# Minibinder design against ribosomal protein uS2

The target is small ribosomal subunit protein uS2 from Chlorobaculum tepidum.

Target sequence: MPTKFQLEEMLRAGVHFGHLARRWNPKMKPYIFMEKNGVHIIDLKKTLVMAEEALKAIEAIASTGREIMLVGTKKQAKVIIAEQAERAGMPYVCERWLGGMLTNFSTIRQSIRRMNAIERMETDGTFDMITKKERLMLIREKDKLVRILGGIANMNRLPAALFVVDIKKEHIAVKEARSLGIPIFAMVDTNCDPDEVDYVIPANDDAIRSIDLMVKAVADTILEARTLQVEQEVLAEMDEAAEEETAND

Starting binder sequence: QELTEEERERMRQRIERIREAIEDLKEELEEYEKTGDEEEVKEFRKFVEEMVKLMEEMIEELEEALR

Folding the sequences together gives this model.
């Protein structure tokens, strides 16, 4: 079964439960099935279609070897984003978004290089050559940098796309990506503006199980696309080596 | 198609979970019919019917693959 989304799991995870009806964004009307007990019910038929379209686009990006950054700093998302992004080998932001992480990336890269430099000093014996005060200051600086920037430590260039949990919570990240023309994939709840992102997945962005279901599917898609790319590269190298061997005869 | 026994067991378990989800939705509709606003109950019945139709189609696909 190739599909990443199982309707029965989406129902159980509460993907269809939006926010209070009075807090809705009217632009979400096309994705709302009904109001029940003062809460909007999201049309899961549309969620399925739009999520599959989003995953196809994500697969296409990942197949080129380009990176997709996963963003989610709300309490319910932090651990899920970190775990799934690490599993898929993708950059992520889960502690908090710093203004300028995309739009001032050169400064962020300097901080990442600083973080890496301190880590090397811890392991190469340099810490034995400096004062205890200096060592403690460096460790504190490194710990701060790792907590905030650890998820993008291996990101040497801007990502090809963002995947965002809760575009209202992450409005700074969304604004930066839009200003740079970086495509945005997002879980969009009934209180959010769907026009702010390029690929809308109408979904509950508060329930841990809903977030887990969606982020896991994104990570699975990326991991599968990247794994196939690596296998194809290895096979191509093996074929080239075999051709060189026969040509020498 | 040649499915491993592990794959077959996962598909059977999924069919069972889909059936449970159908039953859960029908029970939720029955409870809402007792207490809900008449217009909201009519709309929720339609929602349940659409979800059940999709889930029954998924069961058919899984049963065909197991054949």
């Amino acid at each position: 079964m190739p599909t990443k989304f199982q309707l029965e799991e989406m129902l159980r995870a509460g993907v269809h439960f939006g926010h209070l009806a009075r807090r809705w964004n009217p632009k979400m009307k096309p994705y709302i099935f009904m109001e029940k007990n003062g809460v909007h019910i999201i049309d899961l038929k549309k969620t399925l279609v739009m999520a599959e379209e989003a995953l196809k686009a994500i697969e296409a990006i990942a197949s080129t070897g380009r990176e997709i950054m996963l963003v989610g700093t709300k309490k319910q998302a932090k651990v899920i984003i970190a775990e799934q992004a690490e599993r898929a080998g993708m950059p992520y932001v889960c502690e908090r978004w710093l203004g300028g992480m995309l739009t001032n990336f050169s400064t962020i890269r300097q901080s990442i290089r600083r973080m890496n430099a301190i880590e090397r000093m811890e392991t190469d014996g340099t810490f034995d050559m400096i004062t205890k005060k200096e060592r403690l200051m460096l460790i504190r600086e490194k710990d701060k940098l790792v907590r905030i920037l650890g998820g993008i430590a291996n990101m040497n260039r801007l990502p090809a796309a963002l995947f965002v949990v809760d575009i209202k919570k992450e409005h700074i990240a969304v604004k930066e990506a839009r200003s740079l023309g970086i495509p945005i994939f997002a879980m969009v709840d009934t209180n959010c503006d769907p026009d702010e992102v390029d690929y809308v997945i109408p979904a509950n962005d508060d329930a841990i199980r809903s977030i887990d279901l969606m982020v896991k599917a994104v990570a699975d898609t990326i991991l599968e696309a990247r794994t196939l790319q690596v296998e194809q590269e290895v096979l191509a190298e093996m074929d080239e080596a075999a051709e060189e061997e026969t040509a020498n005869d | 198609q040649e499915l491993t026994e592990e794959e077959r067991e996962r598909m059977r378990q999924r069919i069972e979970r889909i059936r449970e989800a159908i039953e859960d939705l029908k029970e939720e509709l029955e409870e809402y019919e007792k207490t809900g606003d008449e217009e909201e109950v009519k709309e929720f019945r339609k929602f349940v019917e659409e979800m059940v139709k999709l889930m029954e189609e998924m069961i058919e696909e899984l049963e065909e693959a197991l054949r």

Every structure and binding outcome here is a prediction, with no affinity measurement behind it.

## 1. A21->V and E50->Q

With A21->V and E50->Q in the binder, predicted binding is about unchanged. On helix 1, A21 touches target E8, and the larger valine also reaches L11 and R12. On helix 2, position 50 trades target F33 for K45. The added contact brings no net gain, so the starting design stays.

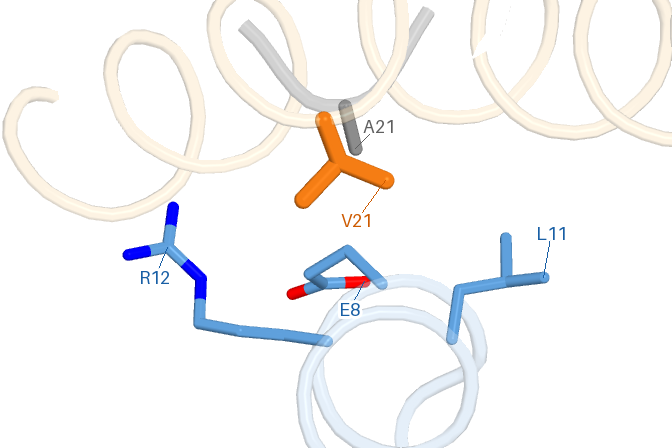
Binder A21->V beside target E8, L11 and R12, with the old side chain gray, the new one orange and target residues blue. These views use one predicted model apiece and draw its polar contacts as dashes; the text follows the consensus of the predictions, so the two can differ.

## 2. R14->A and E50->R

The binder carrying R14->A and E50->R is predicted to bind far more weakly and cannot be placed reliably. Alanine cannot supply helix 1 residue R14's salt bridge to target E8, while R50 puts positive charge near target K45. Either could be costly, and neither is kept.

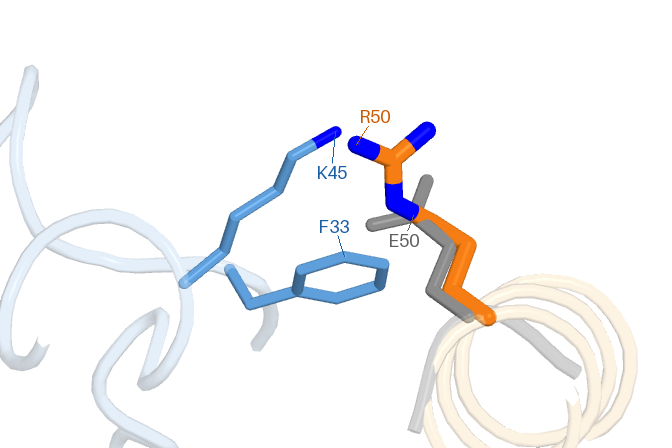
E50->R near target F33 and K45, overlaid on the earlier pose.

## 3. I18->K and E40->V

I18->K with E40->V is strongly disfavored by the calculation, leaving no dependable binding geometry. Binder I18, on helix 1, rests against target E8; E40, on helix 2, hydrogen-bonds to the target's N37 backbone. Lysine sacrifices nonpolar bulk and valine has no polar side chain, so both are plausible causes.

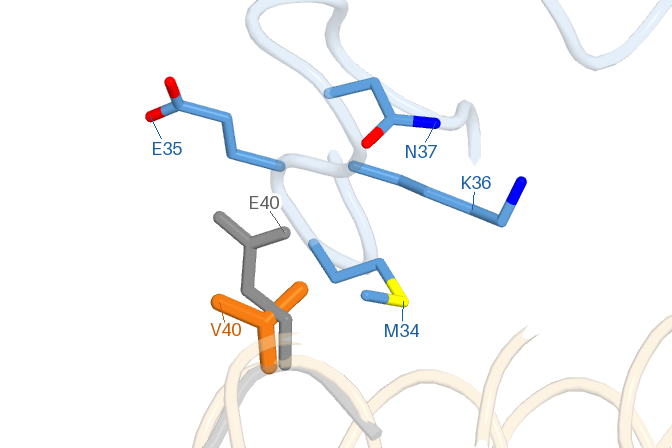
E40->V among target M34, E35, K36 and N37, overlaid on the earlier pose.

## 4. R14->T and F44->Y

R14->T and F44->Y come out far behind in the prediction, with the binder's placement uncertain. Threonine gives up the salt bridge to target E8. Tyrosine adds a hydroxyl to the helix 2 ring lying against target M34 and K36, where it may be awkward to bury.

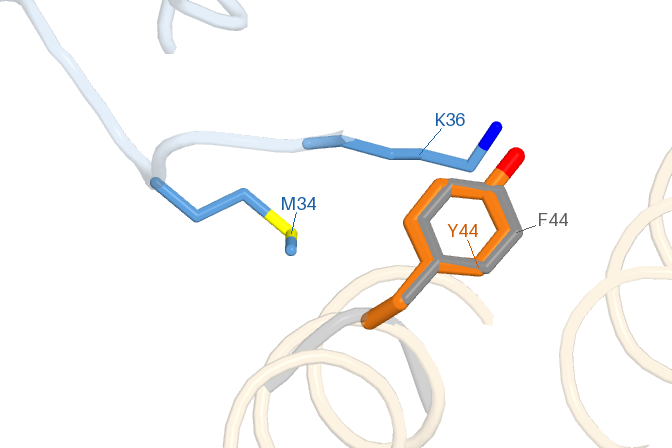
F44->Y beside target M34 and K36, overlaid on the earlier pose.

## 5. K46->E and E60->R

The modelled interaction gets weaker with K46->E and E60->R, both on binder helix 2. K46 only grazes target F33, whereas glutamate settles against it; position 60 has no lasting target contact either way. Binder E40 loses its hydrogen bond to the target's N37 backbone, which may explain the setback.

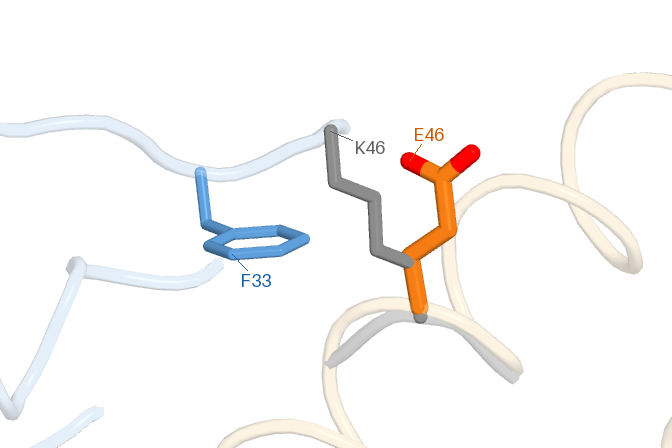
K46->E next to target F33.

## 6. R17->K and M51->Q

The candidate with R17->K and M51->Q is much inferior by the score and has no trustworthy pose. Binder R17, on helix 1, only brushes target E8 and R12, and lysine preserves its charge. M51, on helix 2, meets target L7, so a polar amide against that hydrophobic surface is the likelier problem.

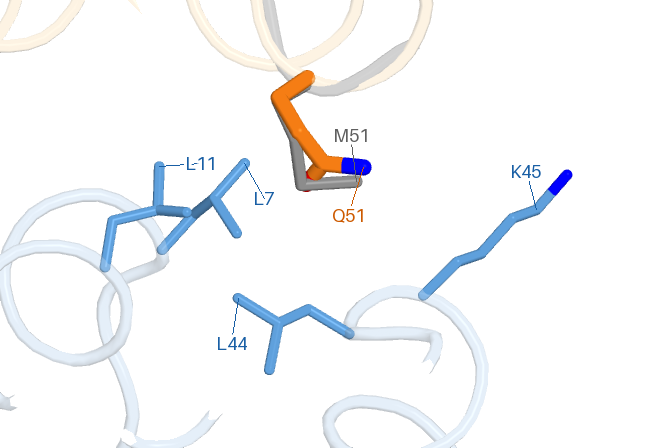
M51->Q among target L7, L11, L44 and K45.

## 7. R17->M and L54->F

R17->M plus L54->F makes the modelled interaction much weaker, and the arrangement of the complex is unresolved. Methionine removes a charge at the interface edge. Binder L54, on helix 2, fits against target L7 and K45, where a rigid ring may be too bulky.

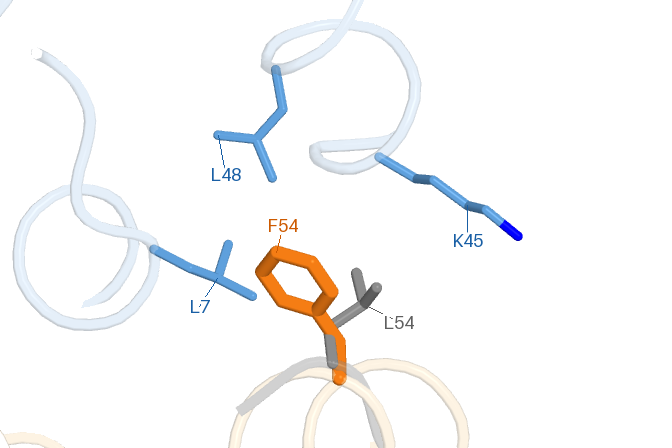
L54->F near target L7, K45 and L48, overlaid on the earlier pose.

## 8. E40->K and E50->I

Together, E40->K and E50->I fall far behind in the prediction, without a credible pose. Lysine might relieve the repulsion between binder E40 and target E35, but it risks the N37 backbone bond and sits near target K36. Isoleucine, beside target F33, is less helix-friendly than glutamate. Their effects cannot be separated.

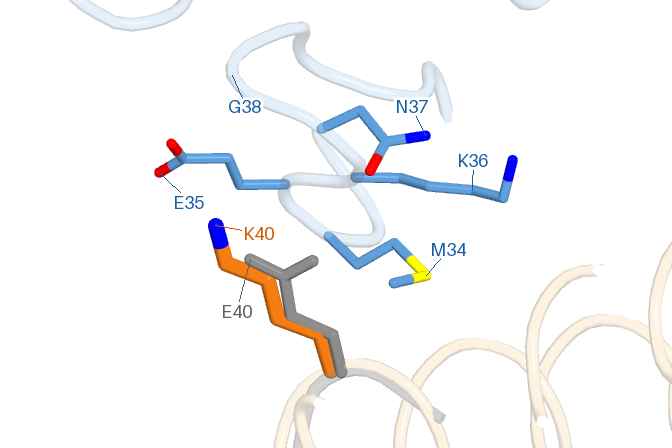
E40->K near target M34, E35, K36, N37 and G38, overlaid on the earlier pose.

## 9. R17->H and L25->K

The calculation heavily disfavors R17->H with L25->K and finds no convincing placement. Binder L25, on helix 1, covers target L11, so lysine probably spoils a hydrophobic contact. However, every R17 substitution has accompanied a large drop, and that residue may matter more than its faint contacts suggest.

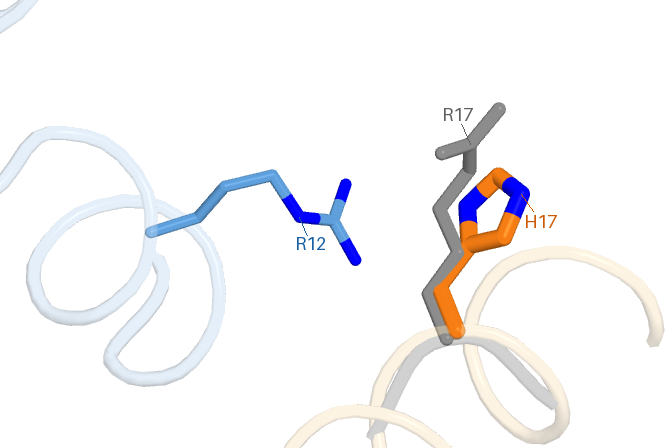
R17->H near target R12, overlaid on the earlier pose.

## 10. F44->L and E50->K

With F44->L and E50->K, the binder is predicted to bind much more weakly, in no well-defined position. Leucine offers target M34 and K36 less surface than phenylalanine, and K50 may repel target K45. The starting design remains the best design so far.

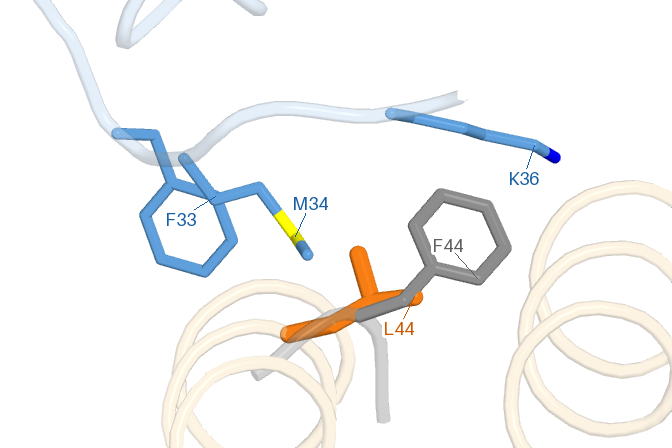
F44->L beside target F33, M34 and K36.

## 11. D24->E and M55->L

D24->E with M55->L is predicted to bind more tightly. On helix 2, leucine retains methionine's contacts with target L7 and E8 but loses L11. Position 24, on helix 1, has no persistent target contact before or after. The contacts do not explain the gain, though glutamate's greater helix propensity or leucine's lower flexibility might. Both substitutions carry forward.

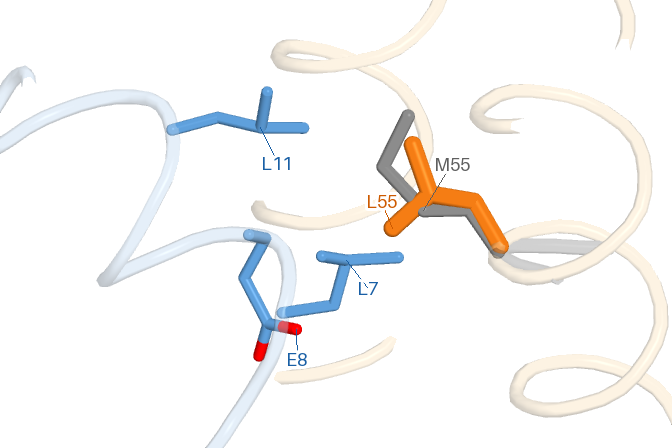
M55->L beside target L7, E8 and L11.

## 12. I18->L and E40->Q

I18->L and E40->Q are far inferior by the score to the best design so far, and the pose becomes unreliable. Leucine changes the branching against target E8, while glutamine removes the charge near target E35 but can still hydrogen-bond. Such mild changes offer no obvious explanation, and both are dropped.

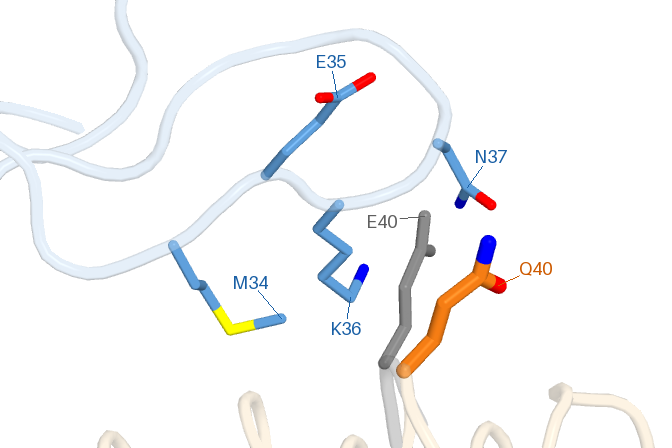
E40->Q among target M34, E35, K36 and N37, overlaid on the earlier pose.

## 13. A21->V and Y32->F

The modelled interaction gets stronger with A21->V and Y32->F. Valine again extends from target E8 to L11 and R12. On helix 1, F32 keeps tyrosine's contact with target K36, and binder E40 now also leans on K36. Fuller nonpolar packing may help, but valine brought no net gain in candidate 1 and neither substitution is tested alone. This becomes the best design so far.

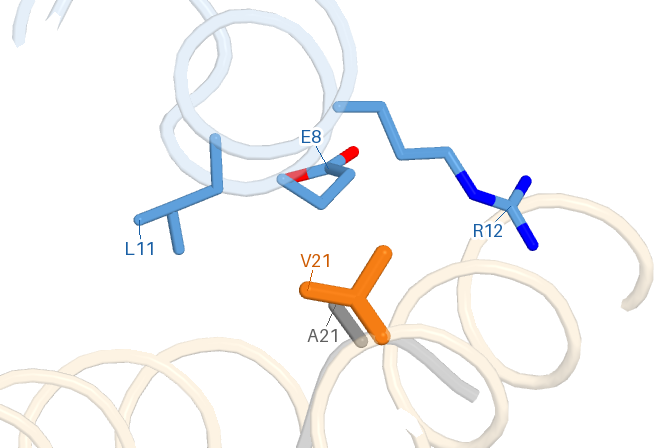
A21->V against target E8, L11 and R12.

## 14. E43->R and K46->E

E43->R with K46->E comes out level in the prediction. On helix 2, arginine keeps glutamate's contact with target M34, reaches F33 and hydrogen-bonds to its backbone. Position 46, which rests on F33 in the best design so far, now only skims it. These effects may cancel, and neither substitution is adopted.

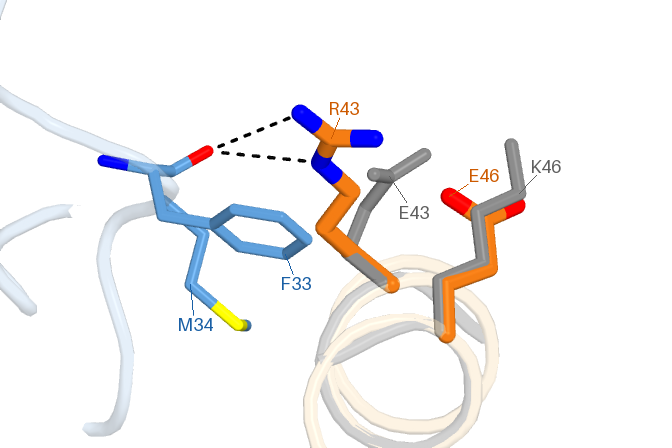
E43->R and K46->E beside target F33 and M34.

## 15. E40->Q and E50->Q

The calculation has no real preference for or against E40->Q with E50->Q. Binder Q40 keeps the target N37 backbone bond and sheds the repulsion with E35, but loses contact with K36. Q50 gives up the salt bridge E50 now makes with target K45. Gains and losses may balance; the pair is not kept.

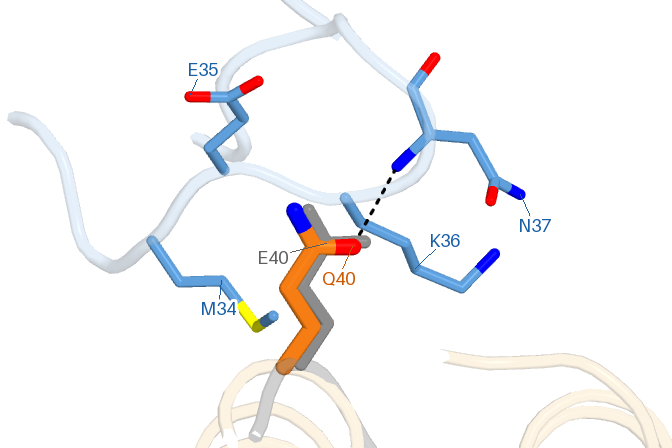
E40->Q near target M34, E35, K36 and N37.

## 16. E40->Q and E43->R

Predicted binding holds about steady with E40->Q and E43->R. Binder Q40 hydrogen-bonds to the target backbone at E35 instead of N37, R43 again bonds to the F33 backbone, and binder M51 gains contact with target K45. Neither substitution is retained. Glutamine's tolerance here points toward I18->L as the trouble in candidate 12, although the background differs.

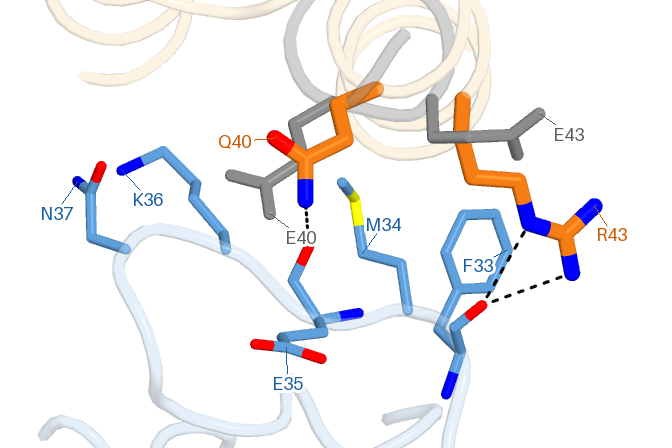
E40->Q and E43->R along target F33, M34, E35, K36 and N37.

## What the predictions favor

The best design overall is candidate 13, which carries A21->V, D24->E, Y32->F and M55->L. It comes out ahead of the start, with a confidently predicted interface.

Final binder sequence: QELTEEERERMRQRIERIREVIEELKEELEEFEKTGDEEEVKEFRKFVEEMVKLLEEMIEELEEALR

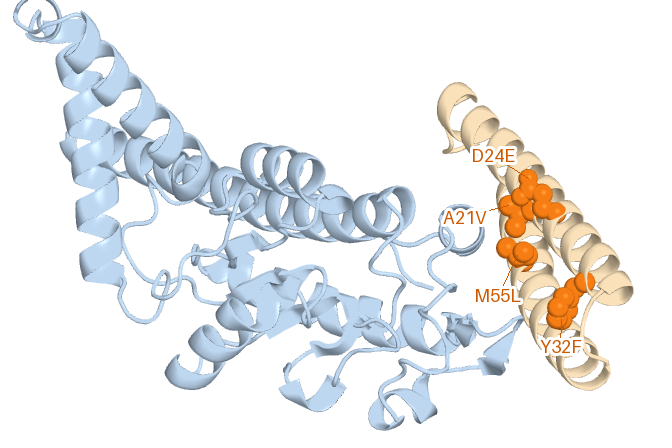
The final complex, with the target pale blue, the binder pale orange and side chains that differ from the start as orange spheres.

The predictions favor aliphatic side chains against the target helix bearing L7, E8 and L11, supplied by binder I18, V21, L25, M51, L54, L55 and M58. Aromatic rings suit the target's strand region: binder F32 meets K36, F44 meets M34 and K36, and F47 meets F33, I41 and the loop residue H16.

Complementary charges surround this packing in the final model. Binder R14 pairs with target E8, E20 and E24 with R12, E28 with K36, and E50 with K45. Position 40 appears to suit glutamate or glutamine, which can hydrogen-bond to the target backbone, and position 50 also tolerates glutamine.

Because substitutions come in pairs, the cautions are inferences. The predictions argue against replacing binder R14, R17, I18 or F44, putting polar side chains at 25 or 51, enlarging L54 to a ring, using valine or lysine at 40, or placing isoleucine or a positive charge at 50.